# Designing a nanobody against a Faecalicoccus nucleotidyltransferase family protein

Target, a nucleotidyltransferase family protein from Faecalicoccus: MNKSKQIYTLDEIKQIASSVFSQYPTIQSAYLFGSYARCEATPNSDLDFLIQLVDDEFITLKKSFIVDVDLEDAFHKQVDVLTNRDLLKLRSKNIEREMILIYESLSDE

Starting nanobody, numbered sequentially like the target: QVQLQESGGGLVQAGGSLRLSCAASGRTDNIILMGWFRQAPGKEREFVAAIDRTPGSTNYADSVKGRFTISRDNAKNTVYLQMNSLKPEDTAVYYCAAFYRPPGGPARKYWGQGTQVTVSS

The predicted pose of the binder on its target:
Amino acid sequence: MNKSKQIYTLDEIKQIASSVFSQYPTIQSAYLFGSYARCEATPNSDLDFLIQLVDDEFITLKKSFIVDVDLEDAFHKQVDVLTNRDLLKLRSKNIEREMILIYESLSDE
Amino acid sequence: QVQLQESGGGLVQAGGSLRLSCAASGRTDNIILMGWFRQAPGKEREFVAAIDRTPGSTNYADSVKGRFTISRDNAKNTVYLQMNSLKPEDTAVYYCAAFYRPPGGPARKYWGQGTQVTVSS
């Protein structure tokens, strides 16, 4: 897989990521975190996403894996996808402080 | 930290069968899921099949369901993809992938280098 050296803007990230996330009805919203969210990205920086699932449902590990791969193919960059469950296990407050909402499903309120 | 080596690809006539293998080495204790993706020339990479550590816990793309079977040999840290009733549209480079979860950290992905499967009509 060929990786892009492009540094994406927030607007580009929102547009590309939304085209992927909208294919998965279980994804309620998604956030960007990491170097892109801190405005510290370099050409080799990964894209880091946190996805939130619809109430009372946990995306399976296999679905998270598929979403991760679809994002890598769309951005041509290495991507890391966390869920709310992953964030709780990490017990990291830094991600919550820096994360930026980039996608929200219109179908879930 | 994890290395994946695919094998078993090749040229086969439509209707035939192939068995792919993917051997994992390195820090394999934290591999929680292994699977297969494929990419045909000029197309997006697509999911094929995945298996986790729980016996019988498998998932398949609709396009291969009923024809492909994924299995795992935990003693060998090896995953197999049995491909039956092969069609020309199954022609692709097949990539093994491992989903690795270190203690207290986010999951990471490791990829093999790929093995070519060519199905002639």

Nothing here was measured: all structures and effects on binding are a model's predictions.

## CDR1 and CDR3 at the target's helices

Q: What happens when the starting binder takes L33W in CDR1 and K109Q in CDR3?

A: The pair is predicted to weaken binding, and the start remains the incumbent, or best design so far. Binder L33 lay against target L61, K62 and F65. K109 touched target F65, formed salt bridges with D68 and E72, and hydrogen-bonded to the V79 backbone. The candidate cannot be placed reliably, so either tryptophan's bulk or the missing charge could be responsible.

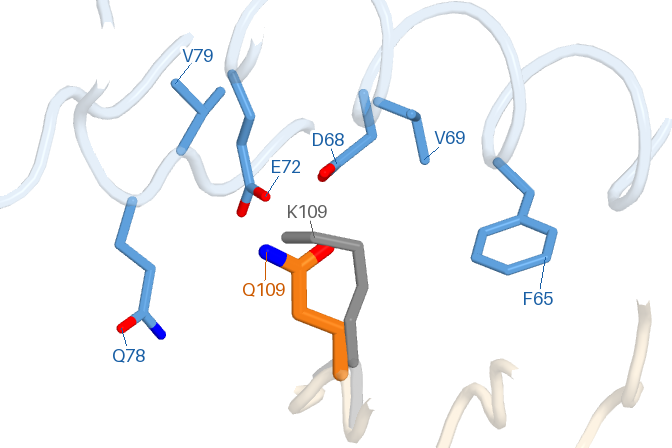
K109Q overlaid on the earlier pose near target F65, D68 and E72, with the old side chain gray, the new one orange and target residues blue. Throughout, dashed lines are the polar contacts of just the one model drawn; only those that persist from model to model count as bonds in the text.

Q: How does K109R fare alone?

A: It brings a predicted loss and is dropped. Arginine keeps the charge that paired with target D68 and E72, yet no dependable pose emerges. Positive charge is evidently not enough, and the broader guanidinium group may fit poorly.

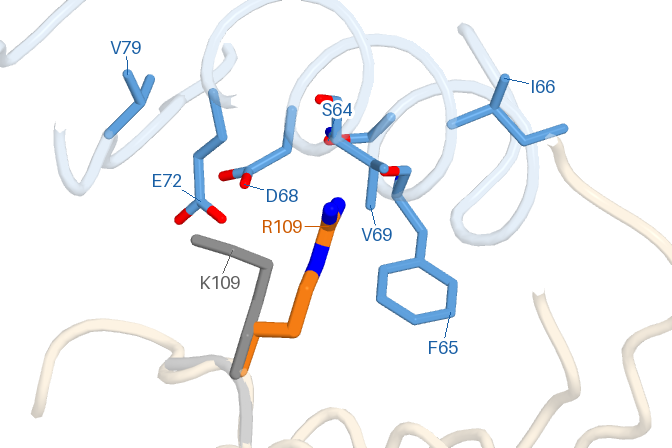
K109R overlaid on the earlier pose near target F65, D68 and E72.

Q: What about G104R with G105P, both in CDR3?

A: Predicted binding is essentially unchanged, so the incumbent stays. Binder position 104 only grazes target L90 with either residue, while P105 gains contact with target L82 and L90. Binder F47 reaches target K62, but A50, D52 and S57 lose their contacts with it. These changes may cancel out.

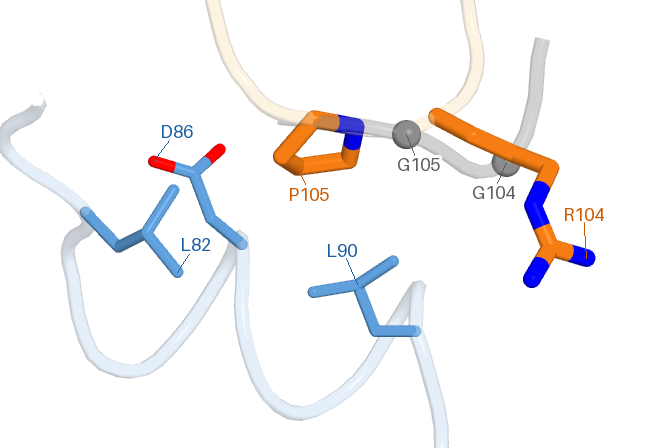
G105P and G104R with target L82, D86 and L90.

Q: What follows from combining L33I with K109V?

A: The modelled interface improves greatly, and this candidate becomes the incumbent. Binder I33 keeps target L61 and F65 but leaves K62. V109 gives up lysine's salt bridges, nestles against target F65, D68 and V69, and makes a backbone hydrogen bond with Q78.

The pose also shifts. Binder F37 gains target I66, F47 gains K62 and F99 gains S64, while A50, D52 and S57 let go of K62. Compact, nonpolar valine plausibly lets the binder settle against the helical surface, though neither replacement can be credited separately.

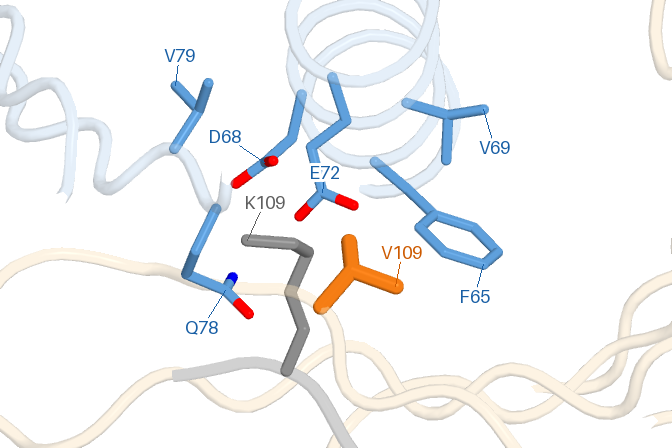
K109V with target F65, D68, V69 and Q78.

## CDR3 across helix and strand

Q: What is the effect of I32R in CDR1 with R108K in CDR3?

A: A large predicted loss follows, and neither is kept. Binder position 32 still touches target L61. R108 formed salt bridges with target D46 and D80 and rested on Q78, whereas K108 merely brushes D68 and Q78. Lysine's shorter reach and smaller charged group may explain this, but a charge beside nonpolar L61 could also contribute.

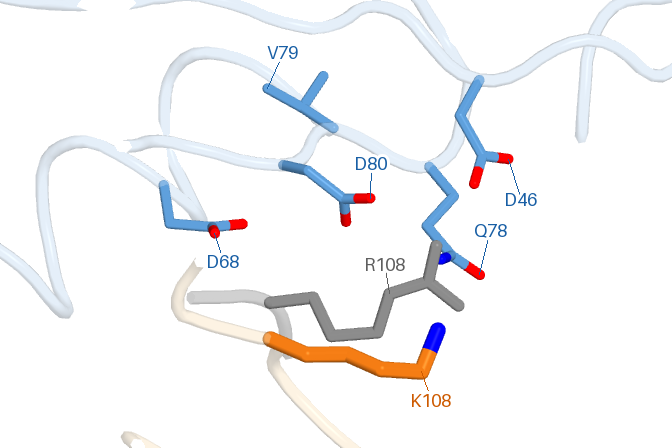
R108K with target D46, D68, Q78 and D80.

Q: How does the complex respond to F99A in CDR3?

A: This replacement is predicted to destabilize the complex severely and is discarded. Binder F99 covered target S64 and F65, and with alanine the model finds no trustworthy pose. A methyl group probably cannot fill the space the ring occupied.

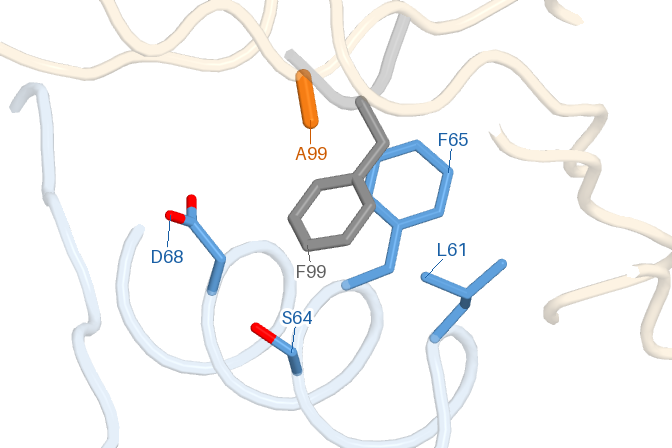
F99A with target L61, S64, F65 and D68.

Q: What do the CDR3 replacements R101Y and A107L do together?

A: They are predicted to diminish binding sharply, so the incumbent holds. Binder R101's salt bridge with target D86 becomes a hydrogen bond and packing from Y101. L107 preserves alanine's backbone-to-backbone hydrogen bond with target V81 and adds packing there. Lost charge pairing or crowding at the strand could be the cost, and this pair cannot distinguish them.

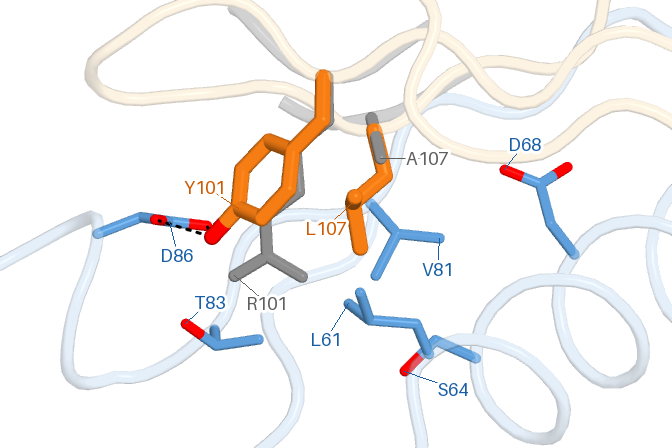
A107L and R101Y with target V81, T83 and D86.

Q: Where does V109Y lead?

A: The modelled interface deteriorates badly, and valine stays. Binder V109 fitted against target F65, D68 and V69, but the tyrosine candidate has no reliable placement. Together with the arginine result, this suggests little room for a bulky group.

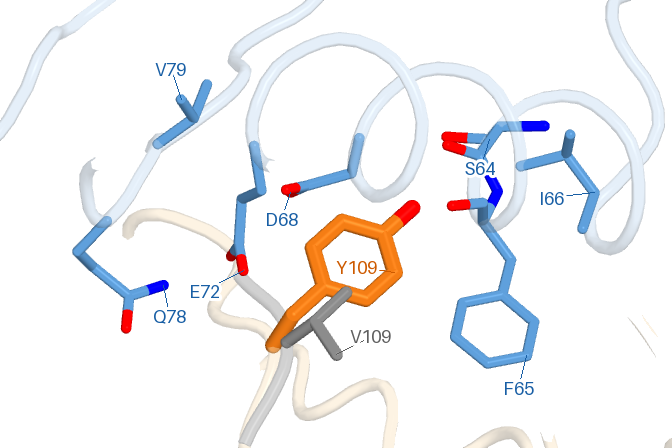
V109Y overlaid on the earlier pose near target F65, D68 and Q78.

Q: What does R108P do?

A: It is predicted to weaken binding greatly and is set aside. No convincing pose remains. Proline cannot reproduce binder R108's salt bridges with target D46 and D80, and it may also distort the backbone where neighbouring A107 pairs with the target's strand.

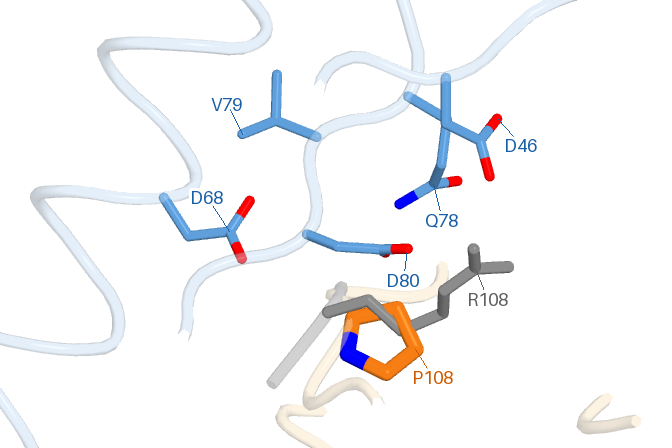
R108P overlaid on the earlier pose near target D46, Q78 and D80.

Q: And R108Y?

A: The result is a large predicted loss, leaving the incumbent in place. Again the pose is uncertain. Tyrosine lacks proline's backbone restriction but is also uncharged. Taken with the lysine candidate, this suggests that target D46 and D80 favor arginine's combination of charge, length and hydrogen-bond donors.

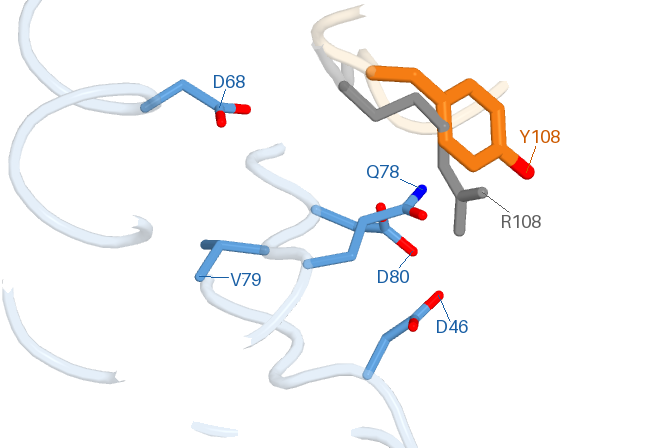
R108Y with target D46, Q78 and D80.

Q: What comes of N59D in CDR2 with P106T in CDR3?

A: The pair is predicted to destabilize the complex and is not retained. Binder D59 touches target K62 as asparagine did, without forming a salt bridge. T106 keeps proline's contacts with target D80 and L82. Binder A50 gains target F65, while F37 loses I66. These contacts explain little, although losing proline's rigidity might loosen the loop.

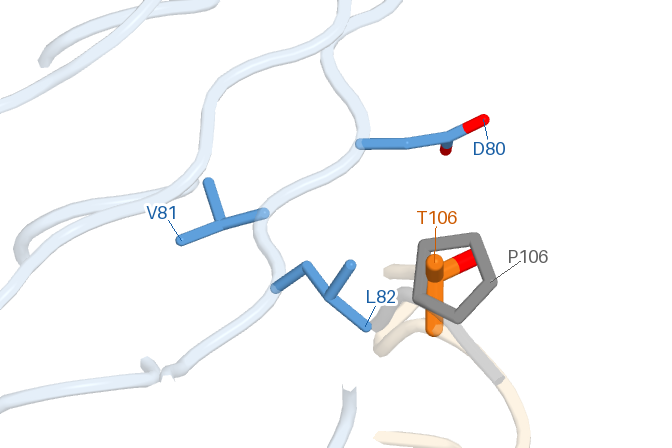
P106T with target D80, V81 and L82.

## The helical face around target F65

Q: How do F99H and G105M, both in CDR3, compare with the incumbent?

A: They are predicted to strengthen binding, and both are carried forward. Binder H99 retains the ring's packing on target S64 and F65, and adds contact and a hydrogen bond with D68. M105 only skims target L82, where glycine skimmed L82 and D86. Binder D52 also gains target L61. A polar ring suits this border between aromatic and acidic residues, making histidine the likelier contributor, though it is not tested alone.

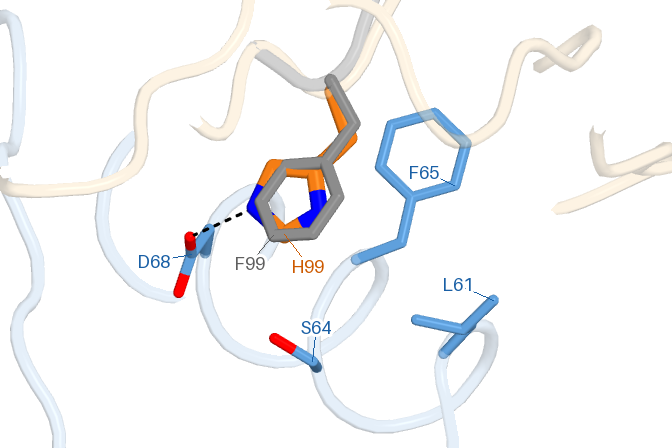
F99H with target S64, F65 and D68.

Q: What is the outcome of I33M in CDR1?

A: It is predicted to boost binding and gives a new incumbent. Binder M33 keeps target L61 and F65 and adds K62, while framework W111 gains target M1. Methionine's flexible, unbranched chain probably follows this surface better than isoleucine does. The original leucine touched the same residues, but is never compared directly with methionine.

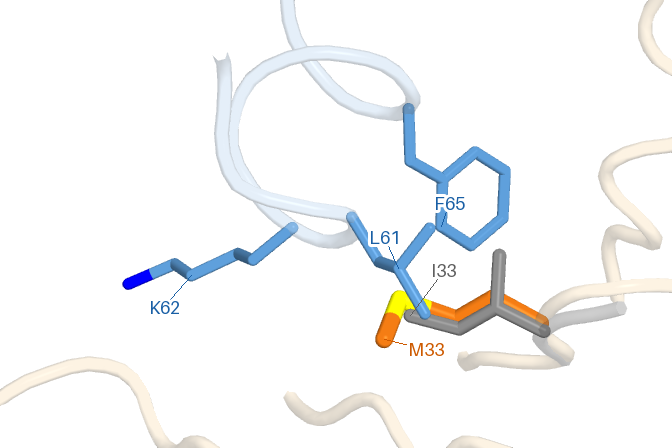
I33M with target L61, K62 and F65.

## CDR1 and CDR2 beside target L61 and K62

Q: What happens with D52E and P55S in CDR2?

A: The modelled interface is about as good as before, so neither is adopted. Binder E52 touches target L61 just as aspartate did, and position 55 has no lasting target contact with either residue. Both sites seem to tolerate these changes.

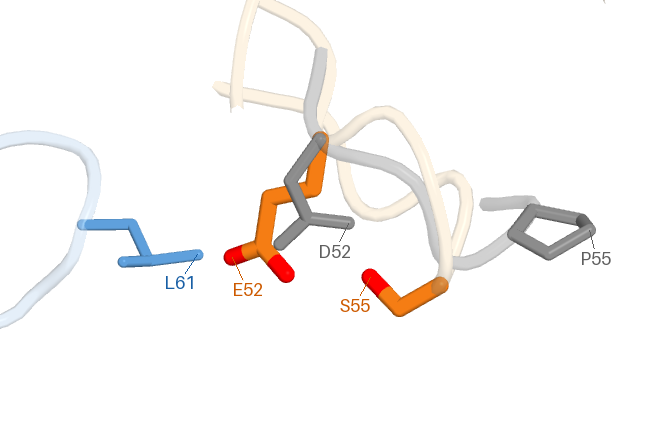
D52E and P55S with target L61.

Q: What results from I32L in CDR1 with R53W in CDR2?

A: The modelled interface deteriorates greatly, and the incumbent is kept. Binder L32 packs against target L61, which isoleucine now only grazed, and position 53 stays out of steady contact. Elsewhere, binder D52 loses target L61, W111 loses M1, and A107 loses its backbone hydrogen bond with V81. The local contacts do not explain this, so an indirect effect on loop shape or orientation is possible.

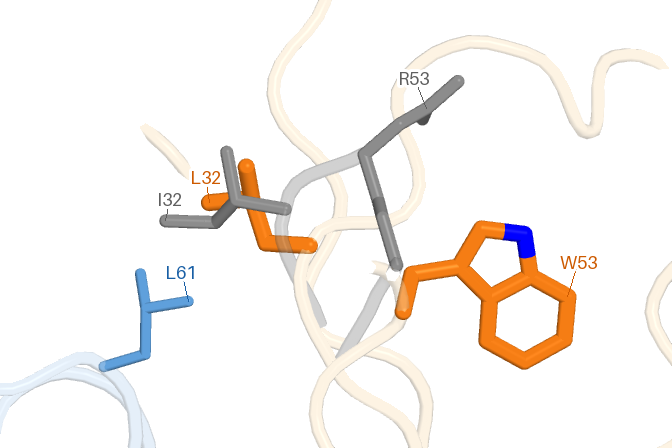
I32L and R53W with target L61.

Q: What do M34I in CDR1 and N59T in CDR2 change?

A: Predicted binding stays level, and the incumbent stands. Binder position 34 has only a glancing contact with target F65 either way, and T59 preserves asparagine's packing on target K62. With the same contacts, little change is reasonable.

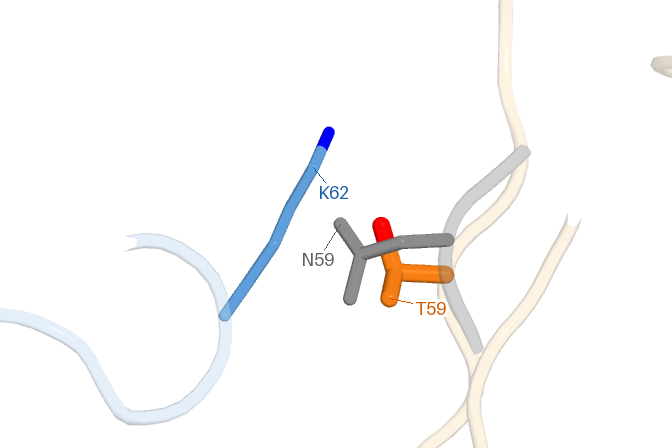
N59T with target K62.

## What this target wants from a binder

The best design carries L33M, F99H, G105M and K109V. It is predicted to bind far more strongly than the start, with a confidently modelled interface.

Final nanobody: QVQLQESGGGLVQAGGSLRLSCAASGRTDNIIMMGWFRQAPGKEREFVAAIDRTPGSTNYADSVKGRFTISRDNAKNTVYLQMNSLKPEDTAVYYCAAHYRPPGMPARVYWGQGTQVTVSS

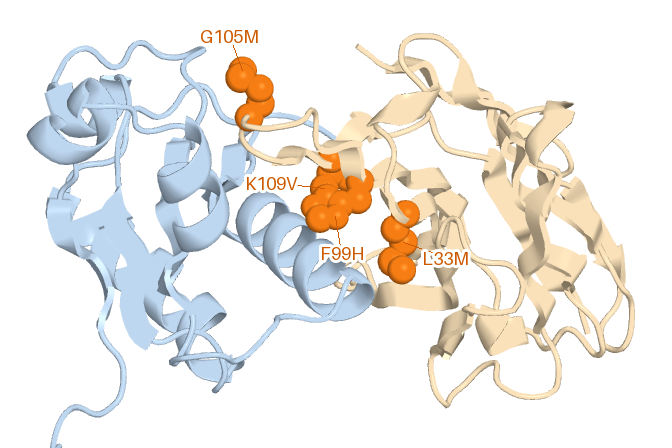
The whole final complex, with the target pale blue, the binder pale orange and side chains that differ from the start as orange spheres.

The predictions favor close, largely nonpolar packing around target F65 and its helical neighbours L61, K62, I66 and V69. Binder M33, F37, F47, A50, A97, V109 and W111 supply it. Position 33 does well with a flexible hydrophobic chain, 109 with a compact one, and 99 with a ring, apparently best when it can also hydrogen-bond to target D68.

Polar contacts border this patch. The predictions favor arginine at binder 108 for target D46 and D80, with P106 and A107 lying along the target's strand and A107 bonding to the V81 backbone. Binder R45 pairs with target D73, and W111 hydrogen-bonds to E72, though these framework positions are never varied.

The clearest things to avoid are bulk at binder 109, alanine at 99 and replacing R108. Paired losses also argue for caution at 32, 53, 101, 106 and 107. Salt bridges need judging individually: the predictions favor keeping those of R108, yet the largest predicted gain comes from a candidate that gives up those of K109 and D52.